A binder to this site on ribosome-binding factor A from Chloroflexota has to satisfy two kinds of surface at once. Helices offer glutamates beside methionine and alanine, while the neighboring strands mix arginine, histidine and asparagine with hydrophobic side chains. Burying such a surface means finding partners for its charged and polar groups.

The target sequence is: MSKIRQERTAEQIQFILSELFLREVSDPRLIGITVTQVLIDRELQHANIYVNALGDEEREEEVMAGLASATGFLRGQIAQRLDLRSAPVVRFHWDPRLRYAEEVNDLLDSLEIPPATDDAPPADVVDAAGE

The starting antibody Fv is: VH: QVQLQQSDAELVKPGASVKISCKASGYDFTNFLMHWVKQKPEQGLEWIGYILFSNGNTKYNEKFKGKATLTADKSSSTAYMQLNSLTSEDSAVYFCKMEGPDYWGQGTTLTVSS VL: DIVMTQSQKFMSTSLGNRVSVTCKASQNIISSLAWFQQKPGQSPKTLIYSAKYRQSGVPDRFTGSGSGTDFTLTINNVQSEDLAEYFCQQDWSIPYTFGGGTKLEIK

Predicted complex (target, then binder):
Amino acid sequence: MSKIRQERTAEQIQFILSELFLREVSDPRLIGITVTQVLIDRELQHANIYVNALGDEEREEEVMAGLASATGFLRGQIAQRLDLRSAPVVRFHWDPRLRYAEEVNDLLDSLEIPPATDDAPPADVVDAAGE
Amino acid sequence: QVQLQQSDAELVKPGASVKISCKASGYDFTNFLMHWVKQKPEQGLEWIGYILFSNGNTKYNEKFKGKATLTADKSSSTAYMQLNSLTSEDSAVYFCKMEGPDYWGQGTTLTVSS
Amino acid sequence: DIVMTQSQKFMSTSLGNRVSVTCKASQNIISSLAWFQQKPGQSPKTLIYSAKYRQSGVPDRFTGSGSGTDFTLTINNVQSEDLAEYFCQQDWSIPYTFGGGTKLEIK
Repeated sequence: MSKIRQERTAEQIQFILSELFLREVSDPRLIGITVTQVLIDRELQHANIYVNALGDEEREEEVMAGLASATGFLRGQIAQRLDLRSAPVVRFHWDPRLRYAEEVNDLLDSLEIPPATDDAPPADVVDAAGE
Repeated sequence: QVQLQQSDAELVKPGASVKISCKASGYDFTNFLMHWVKQKPEQGLEWIGYILFSNGNTKYNEKFKGKATLTADKSSSTAYMQLNSLTSEDSAVYFCKMEGPDYWGQGTTLTVSS
Repeated sequence: DIVMTQSQKFMSTSLGNRVSVTCKASQNIISSLAWFQQKPGQSPKTLIYSAKYRQSGVPDRFTGSGSGTDFTLTINNVQSEDLAEYFCQQDWSIPYTFGGGTKLEIK
């Protein structure tokens, strides 16, 4: 499997899940959650999906229980929308990286240095922090 | 109230085949994985493989390729495991397990005796 | 294949105590680990999924912790019904391997 196909599939899954959580899922335990990362293996057998409830870390247990209950539905939606020969097994994880990203943003705000358009793309700084 | 009901214990001769069933009820299992697990006394648990009800796609532990064949009938919500060319090493309790959330069948004891 | 090692085969404790069952993976599995309880004569029951989350209906005295390669199931306030064998299983990569089990005895 090419690395490009892995990355494209992961991006598609992240998009699909983000749309499902915003528009289709009615489970109150899953309202307001964010898909932060999708990691898929070379054989497209496992999709490891990382989530957080932005700014609401106390919801971890609630969110993970809701995801456990919704796994079959979510897997079916992923398989249908991707038209894959074999739908990957989905596994959900809580992502603590949102806390670290908030810490970096707080540090930048405390320095009172506005990012300039020509020398500080915000995504590069956040990604470089090694989340 | 999800329930997994497995078929009755089997006593079979070496060289025969057996087909163990696992009927799921109490939920829509179309997009769920059904796993199969082997347990021998003192040897612990071994994962055999899974099948996805919706399309029949399977994955196997390489150790069980050629030994086990997984099938499913989604209209009856029933998964099957066929074990071929049985030997005494196949004598075990076999469990089905639904993934997401997890439910376990009661187990099916297979005894292979000469 | 990923080897899952439960170094303690047997543990003995008293009612009300705290006990910890450990499981070590031969490689990084992040948090792709489940814990199962099997009481004598019964099928396994899933206690913990994704290393630390209790399945519905599991008492909160059972907690899971760890990530990467080292994982722990902790049973607080041990009850008589906790007499069982405890298994870990990784679901990071096929084949999904189990630990060898830890038998808990209650005195």

All structures and binding effects described here are computed, and none has been measured. Numbering is sequential along each chain. Antibody residues are labeled heavy or light, and unlabeled residues belong to the target. Each step is compared with the reference, the best design so far, which is initially the starting Fv.

The first step is light Y96W, in CDR-L3, where the tyrosine lies against His46 and hydrogen-bonds to it. The change is predicted to weaken binding. No reliable complex emerges, plausibly because the bulkier indole cannot reproduce the hydroxyl's bond.

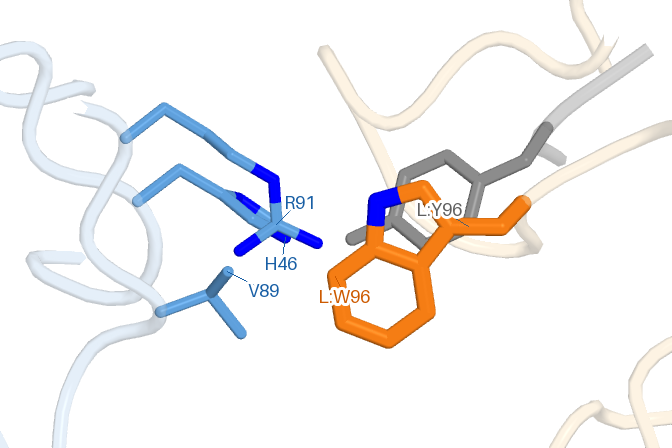
Light Y96W near target His46, Val89 and Arg91, with the old side chain gray, the new one orange and target residues blue. Only one of the repeated predictions is pictured each time, with dashes for its possible hydrogen bonds; the text goes by what most predictions agree on, which may be fewer bonds.

Next comes heavy Y50F + light Y53H. The heavy tyrosine, in CDR-H2, rests on Val89; the light one, in CDR-L2, covers Glu60 and Met64 and hydrogen-bonds to Glu60. The pair ranks lower, and its placement is uncertain. Histidine may be too short to reach the glutamate, though the missing heavy-chain hydroxyl could also matter.

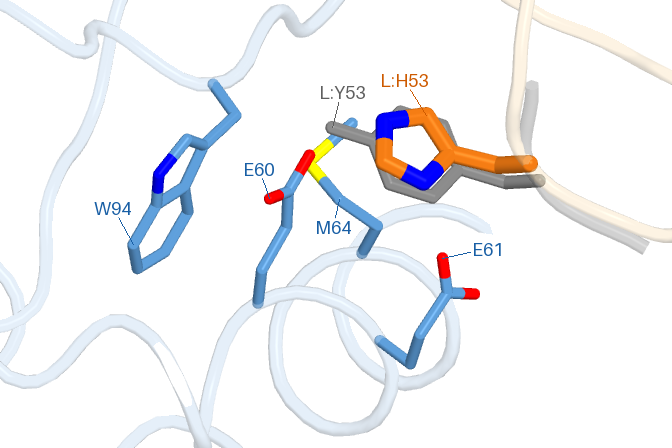
Light Y53H with target Glu60, Glu61, Met64 and Trp94.

In light S32N + I94L, the CDR-L1 serine only grazes Asn48 and His93, and the CDR-L3 isoleucine sits against His46. The calculation favors this design, which becomes the reference. Light Asn32 hydrogen-bonds to both Asn48 and His93, and light Leu94 leans on Gln45, while heavy Asn57 loses its bond to Ser86. The amide's longer reach is an attractive explanation, but the two changes are not separated.

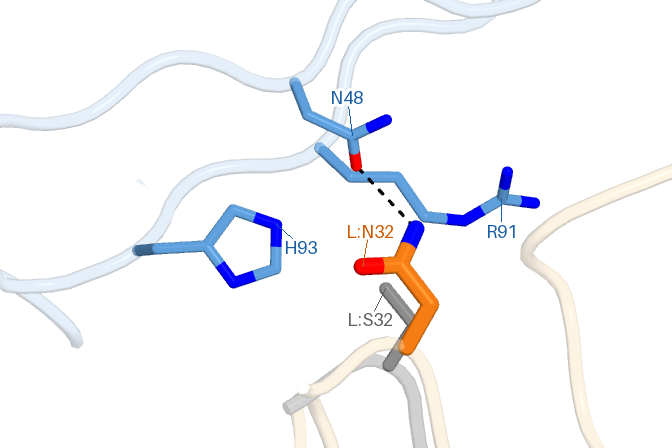
Light S32N with target Asn48, Arg91 and His93.

Heavy E99Y + light Y53P replaces the CDR-H3 glutamate that forms salt bridges with Arg75 and Arg91, along with the tyrosine over Glu60 and Met64. This is expected to be a much weaker binder. There is no dependable model to inspect, but removing partners for charged groups on both helix and sheet is probably costly.

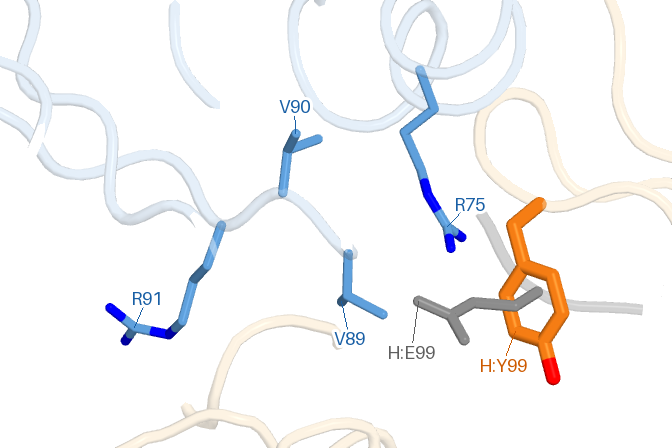
Heavy E99Y with target Arg75, Val89, Val90 and Arg91.

Heavy F32N exchanges a CDR-H1 ring that lies on Gly72 for a small amide. It is predicted to strengthen binding greatly and is carried forward. The asparagine hardly reaches Gly72; elsewhere, heavy Leu52 settles against Arg75 and light Trp92 loses a backbone hydrogen bond to His46. Perhaps removing the ring lets the heavy chain seat better, although the contacts do not account for so large a gain.

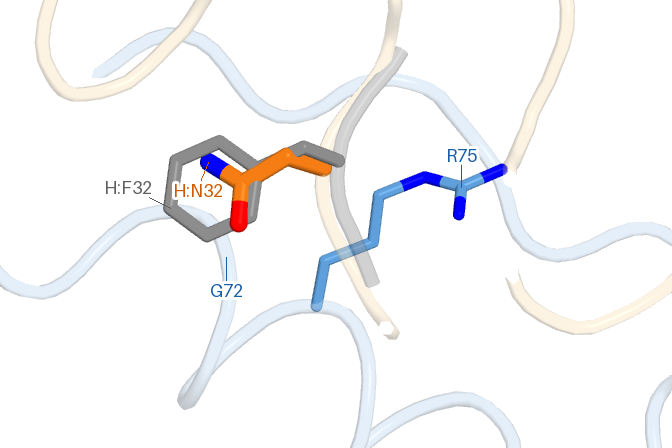
Heavy F32N with target Gly72 and Arg75.

Light K52P alters the CDR-L2 lysine that pairs with Glu60. The design ranks far lower and has no well-defined binding mode. Proline removes the charge and constrains the backbone, and either effect could be responsible.

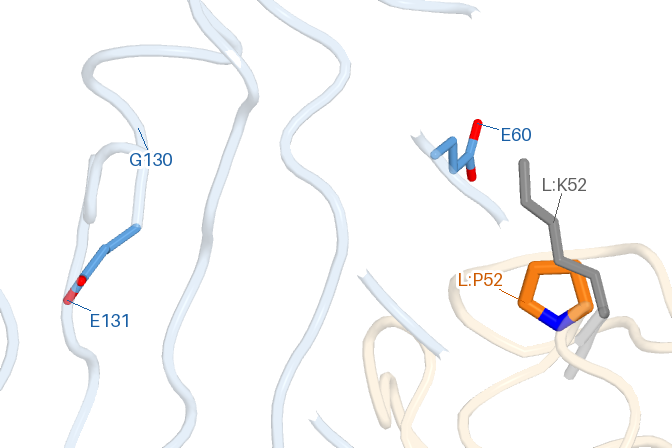
Light K52P with target Glu60, Gly130 and Glu131.

The following step, heavy L33R + light I30F, involves a CDR-H1 leucine resting on Val89 and a CDR-L1 isoleucine just brushing the target's Tyr50. It is strongly disfavored by the calculation, which cannot place the antibody with confidence. Arginine would put a charge against a hydrophobic contact near the target's own arginines, though the phenylalanine may share the blame.

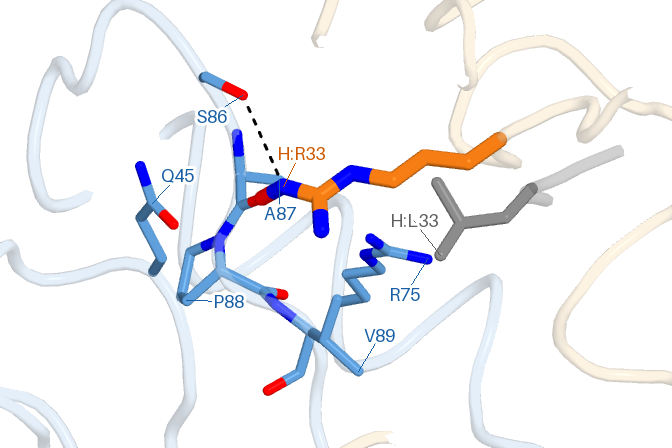
Heavy L33R with target Gln45, Arg75, Ser86, Pro88 and Val89.

Heavy E99D + light I30Y shortens the acid now paired with Arg91 and replaces that same isoleucine beside the target's Tyr50. Binding is predicted to be severely impaired. Heavy Asp99 keeps the salt bridge, while light Tyr30 finds no lasting contact. Heavy Asn31 gains a backbone hydrogen bond to Arg75, but light Asp91 loses one to Arg91. A shorter acid might shift the fit around Arg91, or the ring may be poorly accommodated.

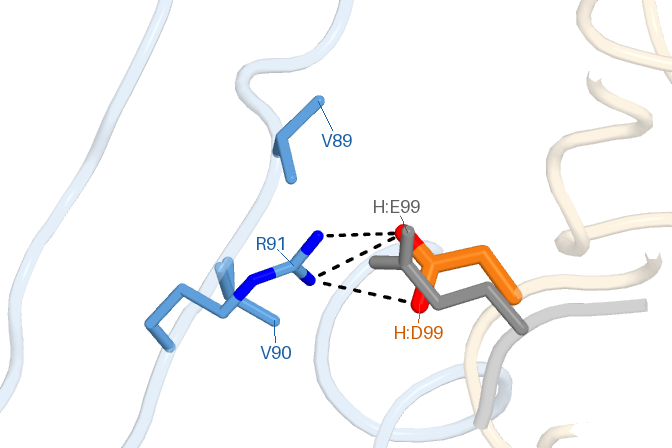
Heavy E99D with target Val89, Val90 and Arg91.

With heavy Y27R + light W92F, the outgoing residues are a CDR-H1 tyrosine hydrogen-bonded to the Ser69 backbone and a CDR-L3 tryptophan lying on Asn48. The result ranks far higher and takes over as the reference. Heavy Arg27 has no persistent target contact, and light Phe92 only skims His46 and Asn48. However, heavy Tyr50 and heavy Lys59 now hydrogen-bond to Gln45, and light Ile30 lies against His93. Shedding bulk may let the Fv settle onto the sheet, but neither change can take sole credit.

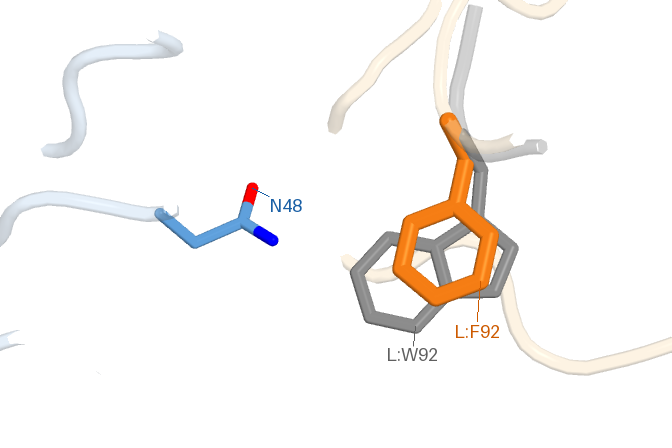
Light W92F with target Asn48.

Light S31N + D91E modifies a CDR-L1 serine at the fringe of His93 and the CDR-L3 aspartate that holds Arg91 through a salt bridge, packing and a backbone hydrogen bond. A much weaker binder is expected, with no trustworthy geometry. Since the charge is preserved, the acid's length may matter, unless the new asparagine is at fault.

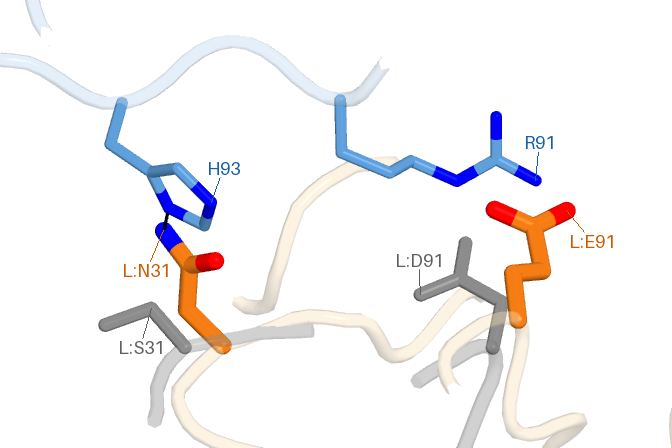
Light S31N + D91E with target Arg91 and His93.

Light N32S + D91Y replaces that aspartate together with the asparagine that bonds to Asn48 and His93 and touches Arg91. The calculation heavily disfavors it. Light Ser32 makes only glancing contact, and light Tyr91 lies against Arg91 without the salt bridge or backbone bond. Light Tyr49, in the framework, also loses its packing on Met64. Packing alone seems a poor substitute for these polar interactions.

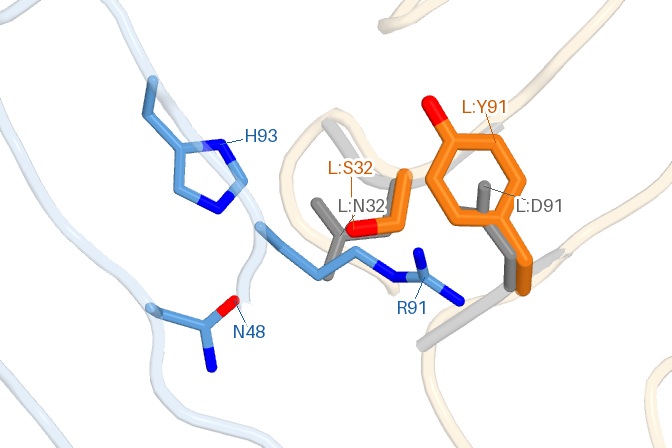
Light N32S + D91Y with target Asn48, Arg91 and His93.

Light F92L swaps the ring that skims His46 and Asn48 for an aliphatic side chain. It is predicted to impair binding. Leucine touches the same residues just as lightly, but heavy Tyr50 loses its bond to Gln45, light Asn32 its packing on Arg91, and light Tyr49 its packing on Met64. The ring may therefore serve mainly to position the surrounding loops.

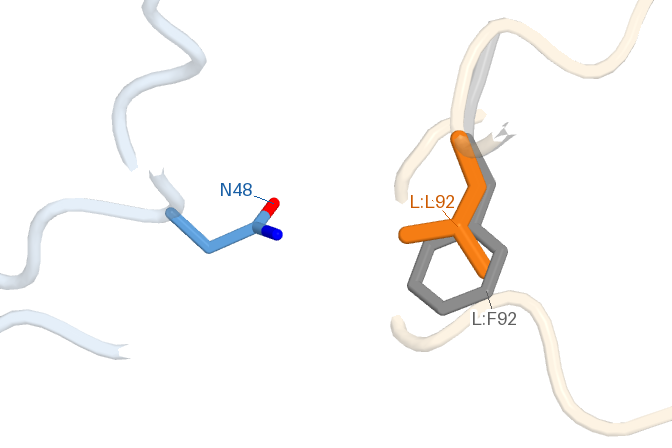
Light F92L with target Asn48.

Light Y53E + D91Y takes away both the tyrosine on Glu60 and Met64 and the aspartate on Arg91. The combination ranks much lower, with no convincing complex. The new glutamate would likely be repelled by Glu60, while Arg91 would again lose an acidic partner.

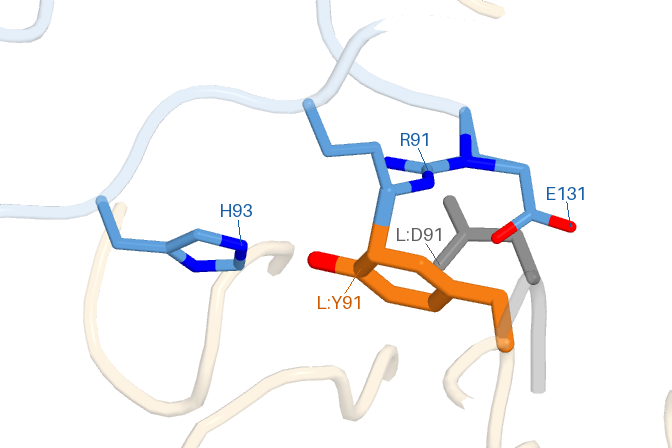
Light D91Y with target Arg91, His93 and Glu131.

In heavy N31D + light S93T, the CDR-H1 asparagine sits on Gly72 and the CDR-L3 serine scarcely meets His46. Predicted binding is essentially unchanged, so the reference stays. Both replacements keep their predecessors' contacts, suggesting tolerance of similar shapes. Heavy Tyr50 and heavy Lys59 lose their bonds to Gln45, so those bonds may contribute little on their own.

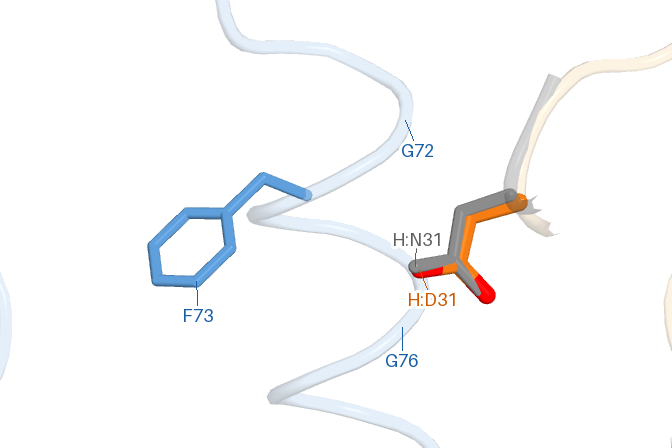
Heavy N31D with target Gly72, Phe73 and Gly76.

Light I30G removes the side chain that now lies across Asn48 and His93. Binding is predicted to weaken sharply, and the antibody's position becomes uncertain. Glycine probably sacrifices that packing and loosens the loop carrying light Asn32.

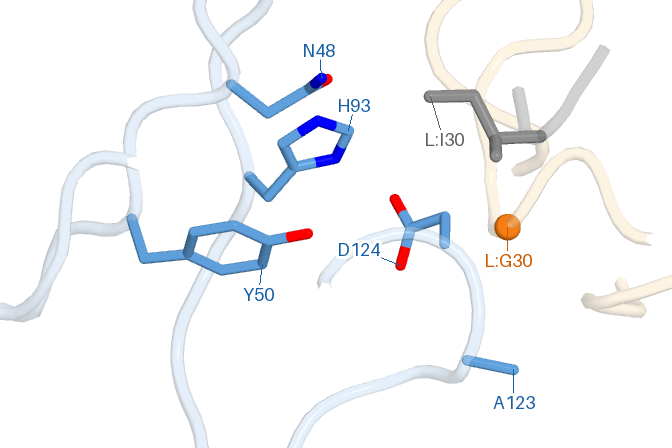
Light I30G with target Asn48, Tyr50, His93, Ala123 and Asp124.

The best design overall carries heavy Y27R + F32N and light S32N + W92F + I94L. It ranks far above the start, and its interface is modeled with confidence.

Its sequence is: VH: QVQLQQSDAELVKPGASVKISCKASGRDFTNNLMHWVKQKPEQGLEWIGYILFSNGNTKYNEKFKGKATLTADKSSSTAYMQLNSLTSEDSAVYFCKMEGPDYWGQGTTLTVSS VL: DIVMTQSQKFMSTSLGNRVSVTCKASQNIISNLAWFQQKPGQSPKTLIYSAKYRQSGVPDRFTGSGSGTDFTLTINNVQSEDLAEYFCQQDFSLPYTFGGGTKLEIK

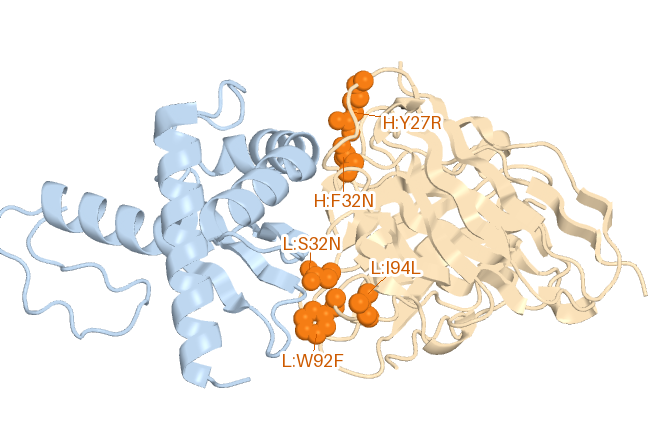
The final complex, with the target pale blue, the binder pale orange and side chains that differ from the start as orange spheres.

On the sheet, the predictions favor surrounding Arg91 with light Asp91 and heavy Glu99, with light Tyr96 hydrogen-bonding to both Arg91 and His46. Asn48 and His93 are best served by an amide at light 32 and isoleucine at light 30, and Val89 by heavy Leu33 and heavy Tyr50. On the helix, the preferred design pairs light Lys52 with Glu60 and light Arg54 with Glu61, while light Tyr49 and light Tyr53 combine hydrogen bonds with packing on Met64.

Around this core, the calculation prefers asparagine to phenylalanine at heavy 32 and phenylalanine to leucine at light 92, where neither favored residue makes much direct contact. It argues against tryptophan at light 96, proline at light 52 and glycine at light 30. Designs that resize or neutralize the acids at Arg91, replace light Tyr53, put a charge at heavy 33 or put a ring at light 30 also rank lower, though that evidence comes only from paired changes.